# Fitting a minibinder to the helical face of HisIE

A valine, flanked by glutamates, sat in the middle of the site, giving a charged helix a greasy center. It belonged to the target, the histidine biosynthesis bifunctional protein HisIE from Aquifex aeolicus.

Target sequence: MLKLKFNEEGLIPVIAQDYRTGEVRMLAYANEEAIKKTLETGYAHYYSRSRKKIWKKGETSGELQKVIEVRVDCDEDALIYVIEQEKDRACHTGERNCFFRDIEGNKVEKPLPFEVLPRLQDVIREKIERKEENSYTAKLVSQGKERVFQKFGEEAVETLIALMKGEKEEVIYESADMLYTFLVSLSVSGIDIKEVMEELIRRFK

Starting binder sequence: GITAQFEALLRLLERFLPFLEAAGFDPIAEEVRDMIRLAEEVLEARADGSPDEAEIERQFYEAEERFREVRREEDGGDDSRFALN

Co-folded model of the target and the binder:
Amino acid sequence: MLKLKFNEEGLIPVIAQDYRTGEVRMLAYANEEAIKKTLETGYAHYYSRSRKKIWKKGETSGELQKVIEVRVDCDEDALIYVIEQEKDRACHTGERNCFFRDIEGNKVEKPLPFEVLPRLQDVIREKIERKEENSYTAKLVSQGKERVFQKFGEEAVETLIALMKGEKEEVIYESADMLYTFLVSLSVSGIDIKEVMEELIRRFK
Amino acid sequence: GITAQFEALLRLLERFLPFLEAAGFDPIAEEVRDMIRLAEEVLEARADGSPDEAEIERQFYEAEERFREVRREEDGGDDSRFALN
Repeated sequence: MLKLKFNEEGLIPVIAQDYRTGEVRMLAYANEEAIKKTLETGYAHYYSRSRKKIWKKGETSGELQKVIEVRVDCDEDALIYVIEQEKDRACHTGERNCFFRDIEGNKVEKPLPFEVLPRLQDVIREKIERKEENSYTAKLVSQGKERVFQKFGEEAVETLIALMKGEKEEVIYESADMLYTFLVSLSVSGIDIKEVMEELIRRFK
Repeated sequence: GITAQFEALLRLLERFLPFLEAAGFDPIAEEVRDMIRLAEEVLEARADGSPDEAEIERQFYEAEERFREVRREEDGGDDSRFALN
């Protein structure tokens, strides 16, 4: 087991990174006891510098962070808790993560590219669950799984044809449509994009 | 090459068509049948060294354009499905 390098206050910075989306949820600090509790319980514990005490993230709010693994940086003086974020909210403000503003103070509204697929699937599932009348996704799903699967097949054909033509903008457009209809197809089949990613991880050599 | 591309596309379309026919998506199926026929003609013209290949290939892309148009008409012609709000 690696020896961790704590600062003069006995603390190490910890980044909580979402297992499913890859987004950084928050930055906090942990002392050695908080890390031990995290490993023993499987739930993220941190040390509050202002309150000078250990706290279990989400203990009261239910916004718990289940720790899948702990990663150590190359200098052994910082950690990543790879987490599943309950209620999909990590920030006390109610935001999904604590990094929702840019340096000028403007709210950041768009995901980073690597977050897109899992977050888009969340939007798709919400549209399906709410059965919104003005939602294309809800309308498509209401027509049955075969219609959803047909749309995915159509987008795959268009993507292949765009690739044959070599027209970059068309390839990008059709690829996005194909990815969207693929996510709708997974959603109506009860499959999370995470499960597909886990299969690809299994194939890494 | 162009031959391998049309062969790959033809295999995909031939597997897709029975699904469309079984599901009753006739306007889409009609355009897919046309693309299959024209792709086969492109491959024959290339194999034969026919001077008609370029014209047949142009007809194939015209059929693809009709396929895109039928799809857009059924979808209402917009990208609202990507709206996050």

All structures and binding effects here came from computation, and none was checked by experiment.

The 85-residue binder had three helices and a tail. Its first and third helices covered that valine, target Val157, while the tail reached toward target Leu120 and Tyr180. Every residue numbered above 100 belongs to the target. Each design was compared with the baseline, the best design up to that point.

## The third helix and the tail

The first design was Arg71Lys/Ala83Pro. Binder Arg71 had formed salt bridges with target Glu154, Glu155 and Glu158, while Ala83 had grazed Val123 and Lys127. Predicted affinity was higher, and this became the baseline. Lys71 kept only the bridge to Glu155, Pro83 settled against Tyr180, and binder Glu74 gained a hydrogen bond to Gln150. Proline may have stiffened the tail, though neither edit was tested alone.

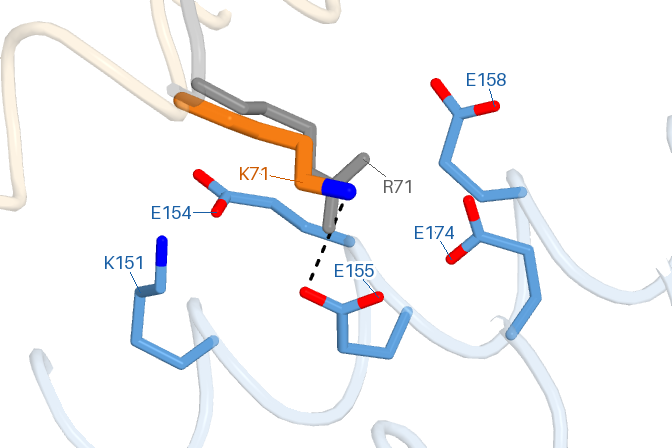
Arg71Lys is shown with the old side chain gray, the new one orange, and target residues including Glu154, Glu155 and Glu158 blue. Throughout, dashed lines are the polar contacts of just the one model drawn; the text goes by what most predictions agree on, which may be fewer bonds.

Next came Phe67Tyr/Asn85Ser. Binder Phe67 had rested on target Glu154, Val157 and Glu158, and Asn85 had brushed Lys127. The pair was predicted to be tolerated, without a gain, so the baseline stayed. Tyr67 hydrogen-bonded to the backbone of Glu154 but left Glu158, and Ser85 found no lasting partner. Gains and losses may have canceled.

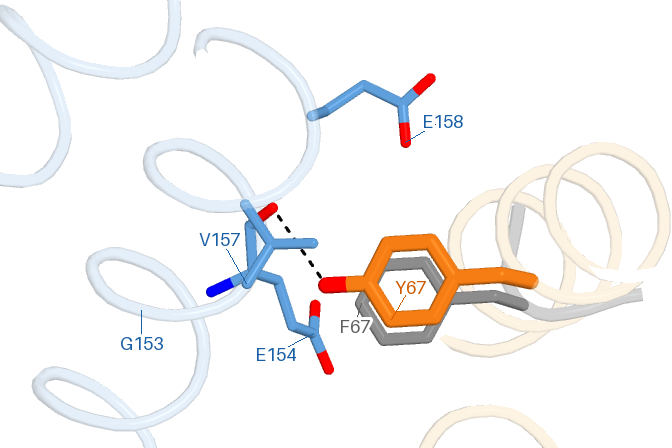
Phe67Tyr is shown with target Gly153, Glu154, Val157 and Glu158.

Glu41Ala/Asn85Gln changed a second-helix residue with no regular target contact, along with the terminal asparagine near target Lys127. Predicted affinity was about the same, and neither edit was kept. Gln85 made a backbone hydrogen bond with Lys127, perhaps worth little at a mobile chain end.

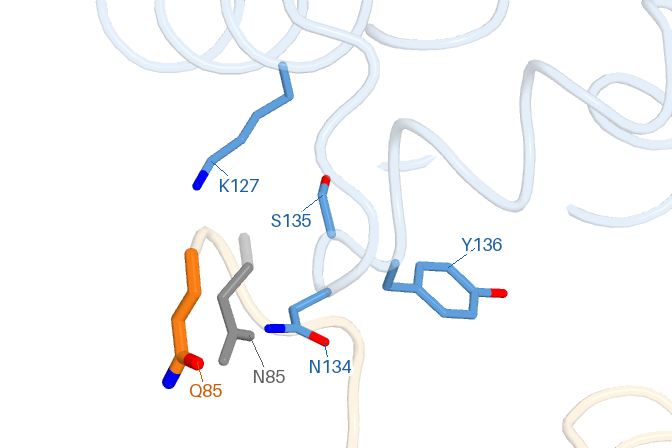
Asn85Gln is shown with target Lys127, Asn134, Ser135 and Tyr136.

## The first helix and its charged neighbors

Gln5Phe/Phe6Val altered adjacent binder residues that had both leaned on target Met164. The result was expected to be a far weaker binder and was dropped. Its placement on the target was uncertain, so contacts could not explain the decline. Possibly valine was too short to replace the ring.

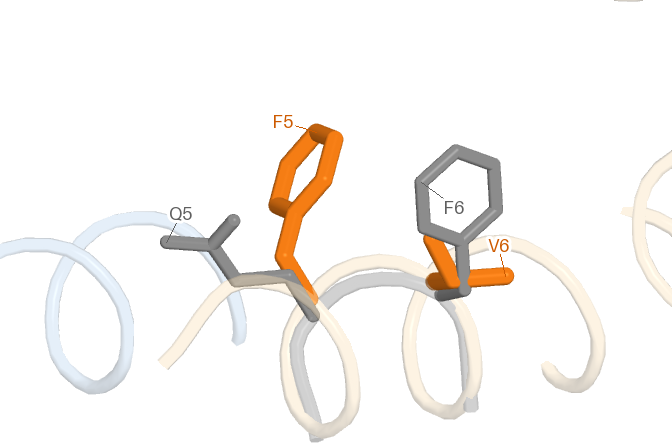
Gln5Phe/Phe6Val is shown with the old binder laid onto the new pose, with no target residue near enough to draw.

In Gln5Met/Asp75Trp, the glutamine on target Met164 changed alongside binder Asp75, which had hydrogen-bonded to Tyr136 and paired with Lys151. This was predicted to be damaging, and the baseline held. No reliable binding arrangement emerged. Tryptophan cannot form a salt bridge, which suggested a cause without excluding the methionine.

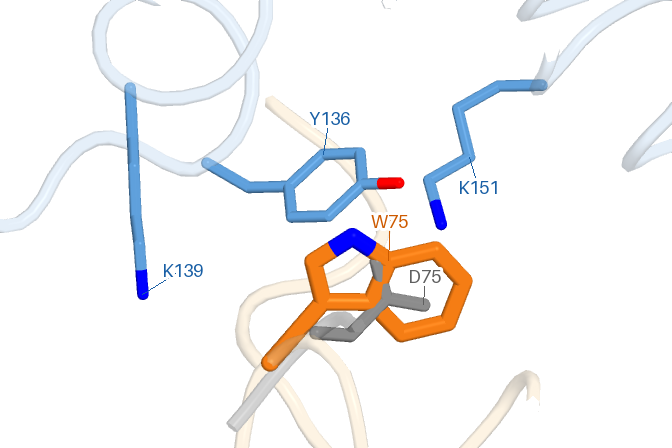
Asp75Trp is shown with target Tyr136, Lys139 and Lys151.

Leu13Phe/Lys71His followed. Binder Leu13 had touched target Val157, and Lys71 had bridged to Glu155. Predicted affinity was far lower, and the design was set aside. With the complex poorly defined, the reasons were guesses: phenylalanine might have crowded the center, and mostly neutral histidine lacked the charge that arginine and lysine had offered the glutamates.

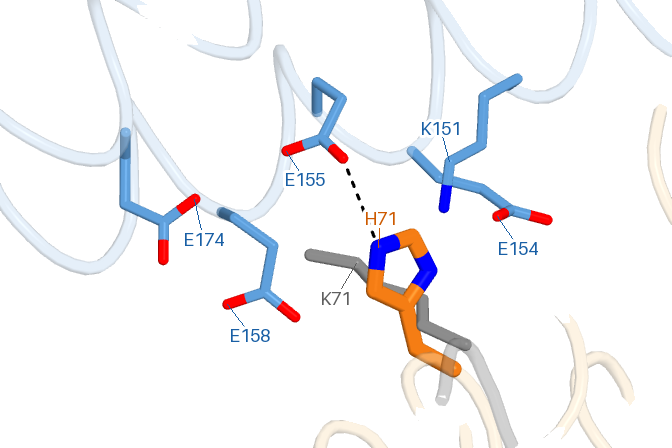
Lys71His is shown with target Lys151, Glu154, Glu155, Glu158 and Glu174.

## The tail and the flanks of the central helix

Glu57Val/Leu84Trp combined a third-helix position lacking any steady target partner with a tail leucine that had touched target Leu120. The pair was predicted to be advantageous, and both edits entered the baseline. Trp84 spread across Pro111, Val116, Arg119, Leu120 and Val123, while Val57 stayed off the interface. The broad ring plausibly covered this largely nonpolar patch more fully, although an indirect effect of Val57 remained possible.

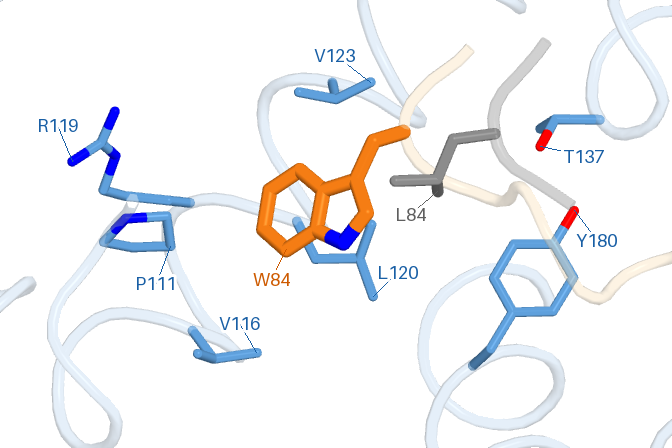
Leu84Trp is shown with target residues including Pro111, Val116, Arg119, Leu120 and Val123.

Then came Gln5Leu/Glu64Arg. Binder Gln5 had lain against target Met164, and Glu64 had paired with Lys165 while sitting near the like charges of Glu158 and Glu170. The design was expected to be a weaker binder and was not kept. Leu5 still touched Met164. Arg64 bridged to both glutamates but now faced positive Lys165, and binder Glu74 lost its bridge to Arg147. Reversing the charge may only have moved the repulsion.

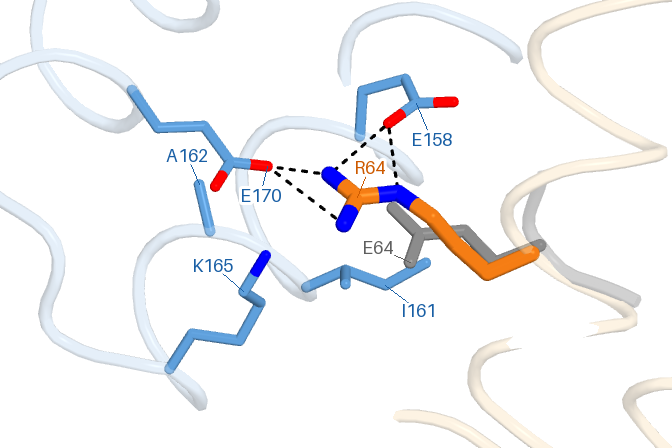
Glu64Arg is shown with target residues including Glu158, Ile161, Lys165 and Glu170.

Tyr61Glu/Asp75Trp replaced a binder tyrosine that had lain against target Lys165 and, at the start, Ile161, plus the aspartate that had held Tyr136 and Lys151. It was predicted to be severely damaging, leaving the baseline unchanged. The binder could not be placed with confidence. Both designs containing Trp75 had now declined, which hinted that the aspartate mattered, though each carried another edit.

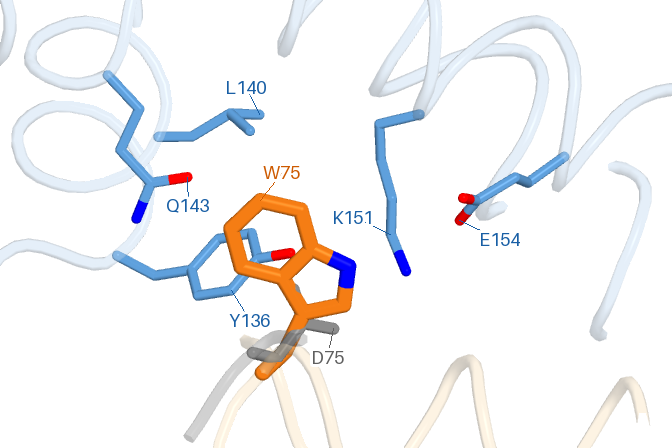
Asp75Trp is shown with target Tyr136, Leu140, Gln143, Lys151 and Glu154.

In Phe19Thr/Trp84Gln, binder Phe19 had covered target Glu146, Phe149 and Gln150, and Trp84 had covered the patch around Leu120. Predicted affinity was much lower, and the edits were discarded. The modeled position was too uncertain to yield contacts. Smaller polar side chains probably gave up buried surface, but the cost could not be divided between the sites.

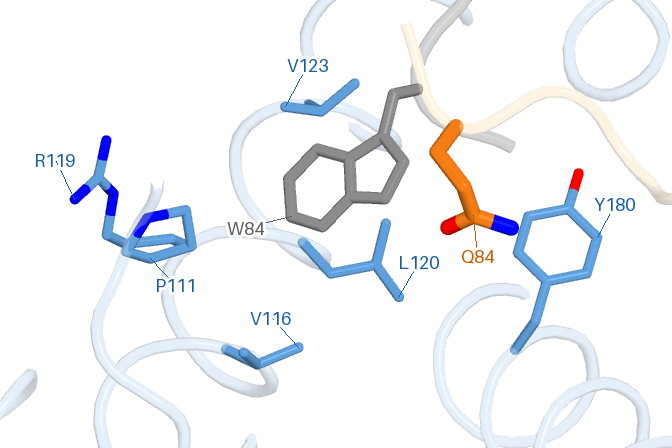
Trp84Gln is shown with target Pro111, Val116, Arg119, Leu120, Val123 and Tyr180.

## The rim of the interface

Ala23Asn/Glu65Asp changed binder residues in the first and third helices, neither in regular contact with the target. This design was expected to be a far stronger binder and became the baseline. Asn23 now reached target Glu146, while Asp65 remained out of contact. Asparagine may have extended the polar edge, but so modest a contact did not explain the size of the gain.

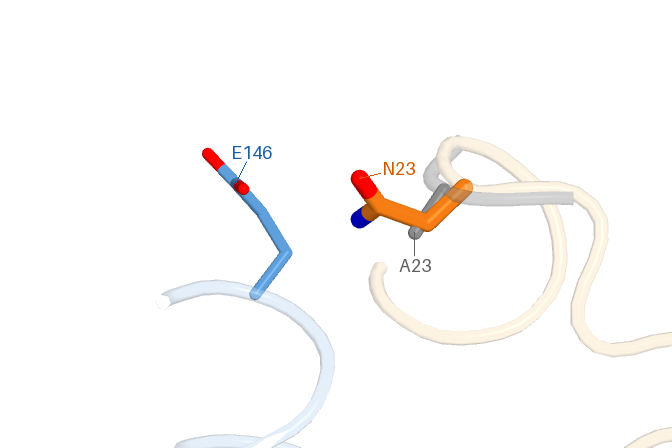
Ala23Asn is shown with target Glu146.

Phe6Trp/Glu64His revisited the binder ring on target Met164 and the glutamate paired with Lys165. It was predicted to be tolerated, with little change, and the baseline stood. Trp6 stayed on Met164. His64 hydrogen-bonded to Glu158 and avoided the like-charge contacts, but the Lys165 bridge vanished, as did those from binder Arg68 to Glu158 and Glu170. The trade appeared roughly even.

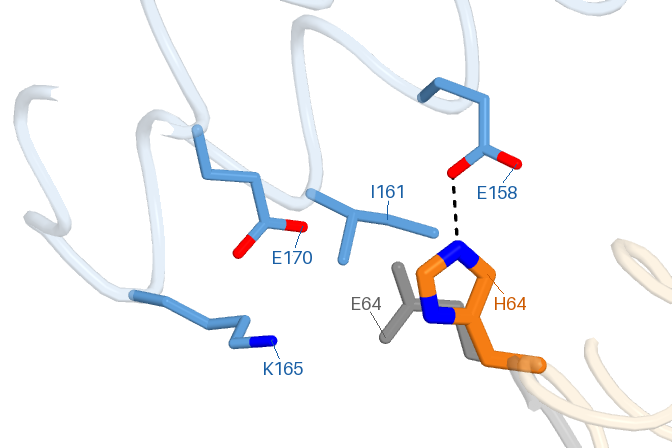
Glu64His is shown with target Glu158, Ile161, Lys165 and Glu170.

In Asp78Arg/Asn85Gln, binder Asp78 had lacked a stable partner, and Asn85 had by now formed a backbone hydrogen bond with target Ser135. Predicted affinity was lower, so neither edit carried forward. Arg78 engaged Tyr173 and bridged to Asp177, while Gln85 switched to Lys127. Binder Leu12 also lost contact with Leu160, and Asp75 came near the like charge of Glu155, so the new tail contacts may have come at a cost elsewhere.

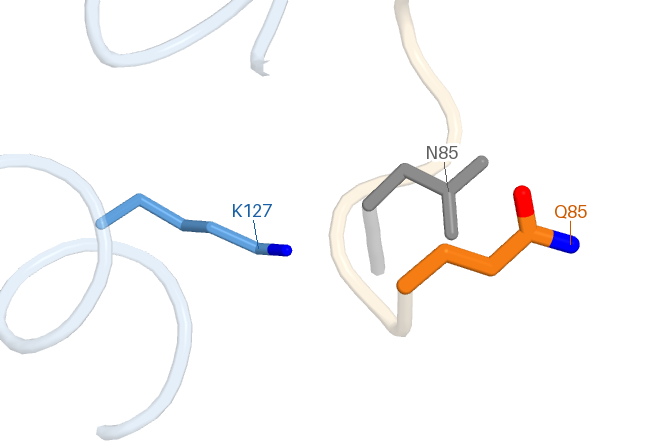
Asn85Gln is shown with target Lys127.

Phe25Met/Glu74Asp altered a binder loop residue resting on target Glu146 and Gln150, and a glutamate that had bridged to Arg147 and hydrogen-bonded to Gln150. The pair was predicted to be damaging and was dropped. Met25 kept the same partners, and Asp74 held Arg147 but lost Gln150. The shorter acid probably could not reach, though methionine might also have fitted less snugly.

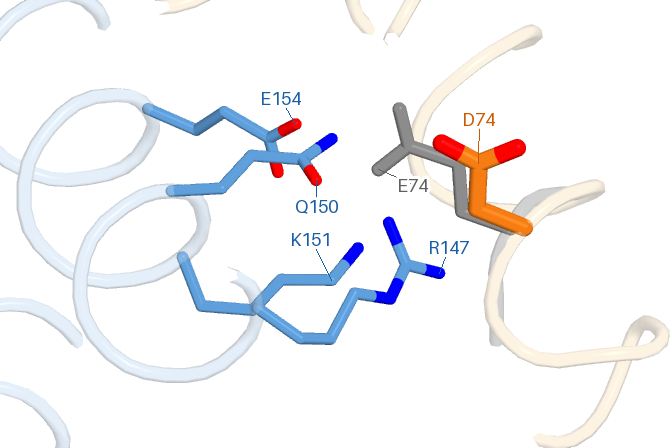
Glu74Asp is shown with target Arg147, Gln150, Lys151 and Glu154.

## The whole interface

The best design carried Ala23Asn/Glu57Val/Glu65Asp/Arg71Lys/Ala83Pro/Leu84Trp. Its predicted affinity was far higher than that of the starting binder, and its interface was modeled with confidence.

Final binder sequence: GITAQFEALLRLLERFLPFLEANGFDPIAEEVRDMIRLAEEVLEARADGSPDEAEIVRQFYEAEDRFREVKREEDGGDDSRFPWN

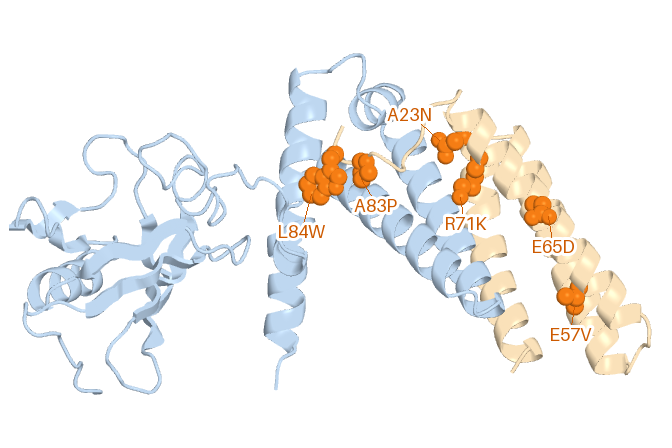
The final complex is shown with the target pale blue, the binder pale orange, and side chains that differ from the start as orange spheres.

The predictions favored a nonpolar center, with binder Leu9, Leu12, Leu13, Phe16 and Phe67 covering the target stripe from Val157 to Met164. Around it they favored large rings: phenylalanine or tryptophan at binder position 6, Phe19 against target Phe149, and Trp84 on the Leu120 patch, with Pro83 beside it.

At the polar edges, the favored binder had Asn23 by target Glu146, a positive side chain at position 71 facing Glu155, Glu74 reaching Arg147 and Gln150, and Asp75 holding Tyr136 and Lys151.

Because the edits came in pairs, each warning was provisional. The predictions argued against trading the binder's interface rings for small or polar groups, adding bulk at positions 13 or 75, replacing Gln5, shortening Glu74, or placing arginine at 64 or 78, even where it formed new salt bridges.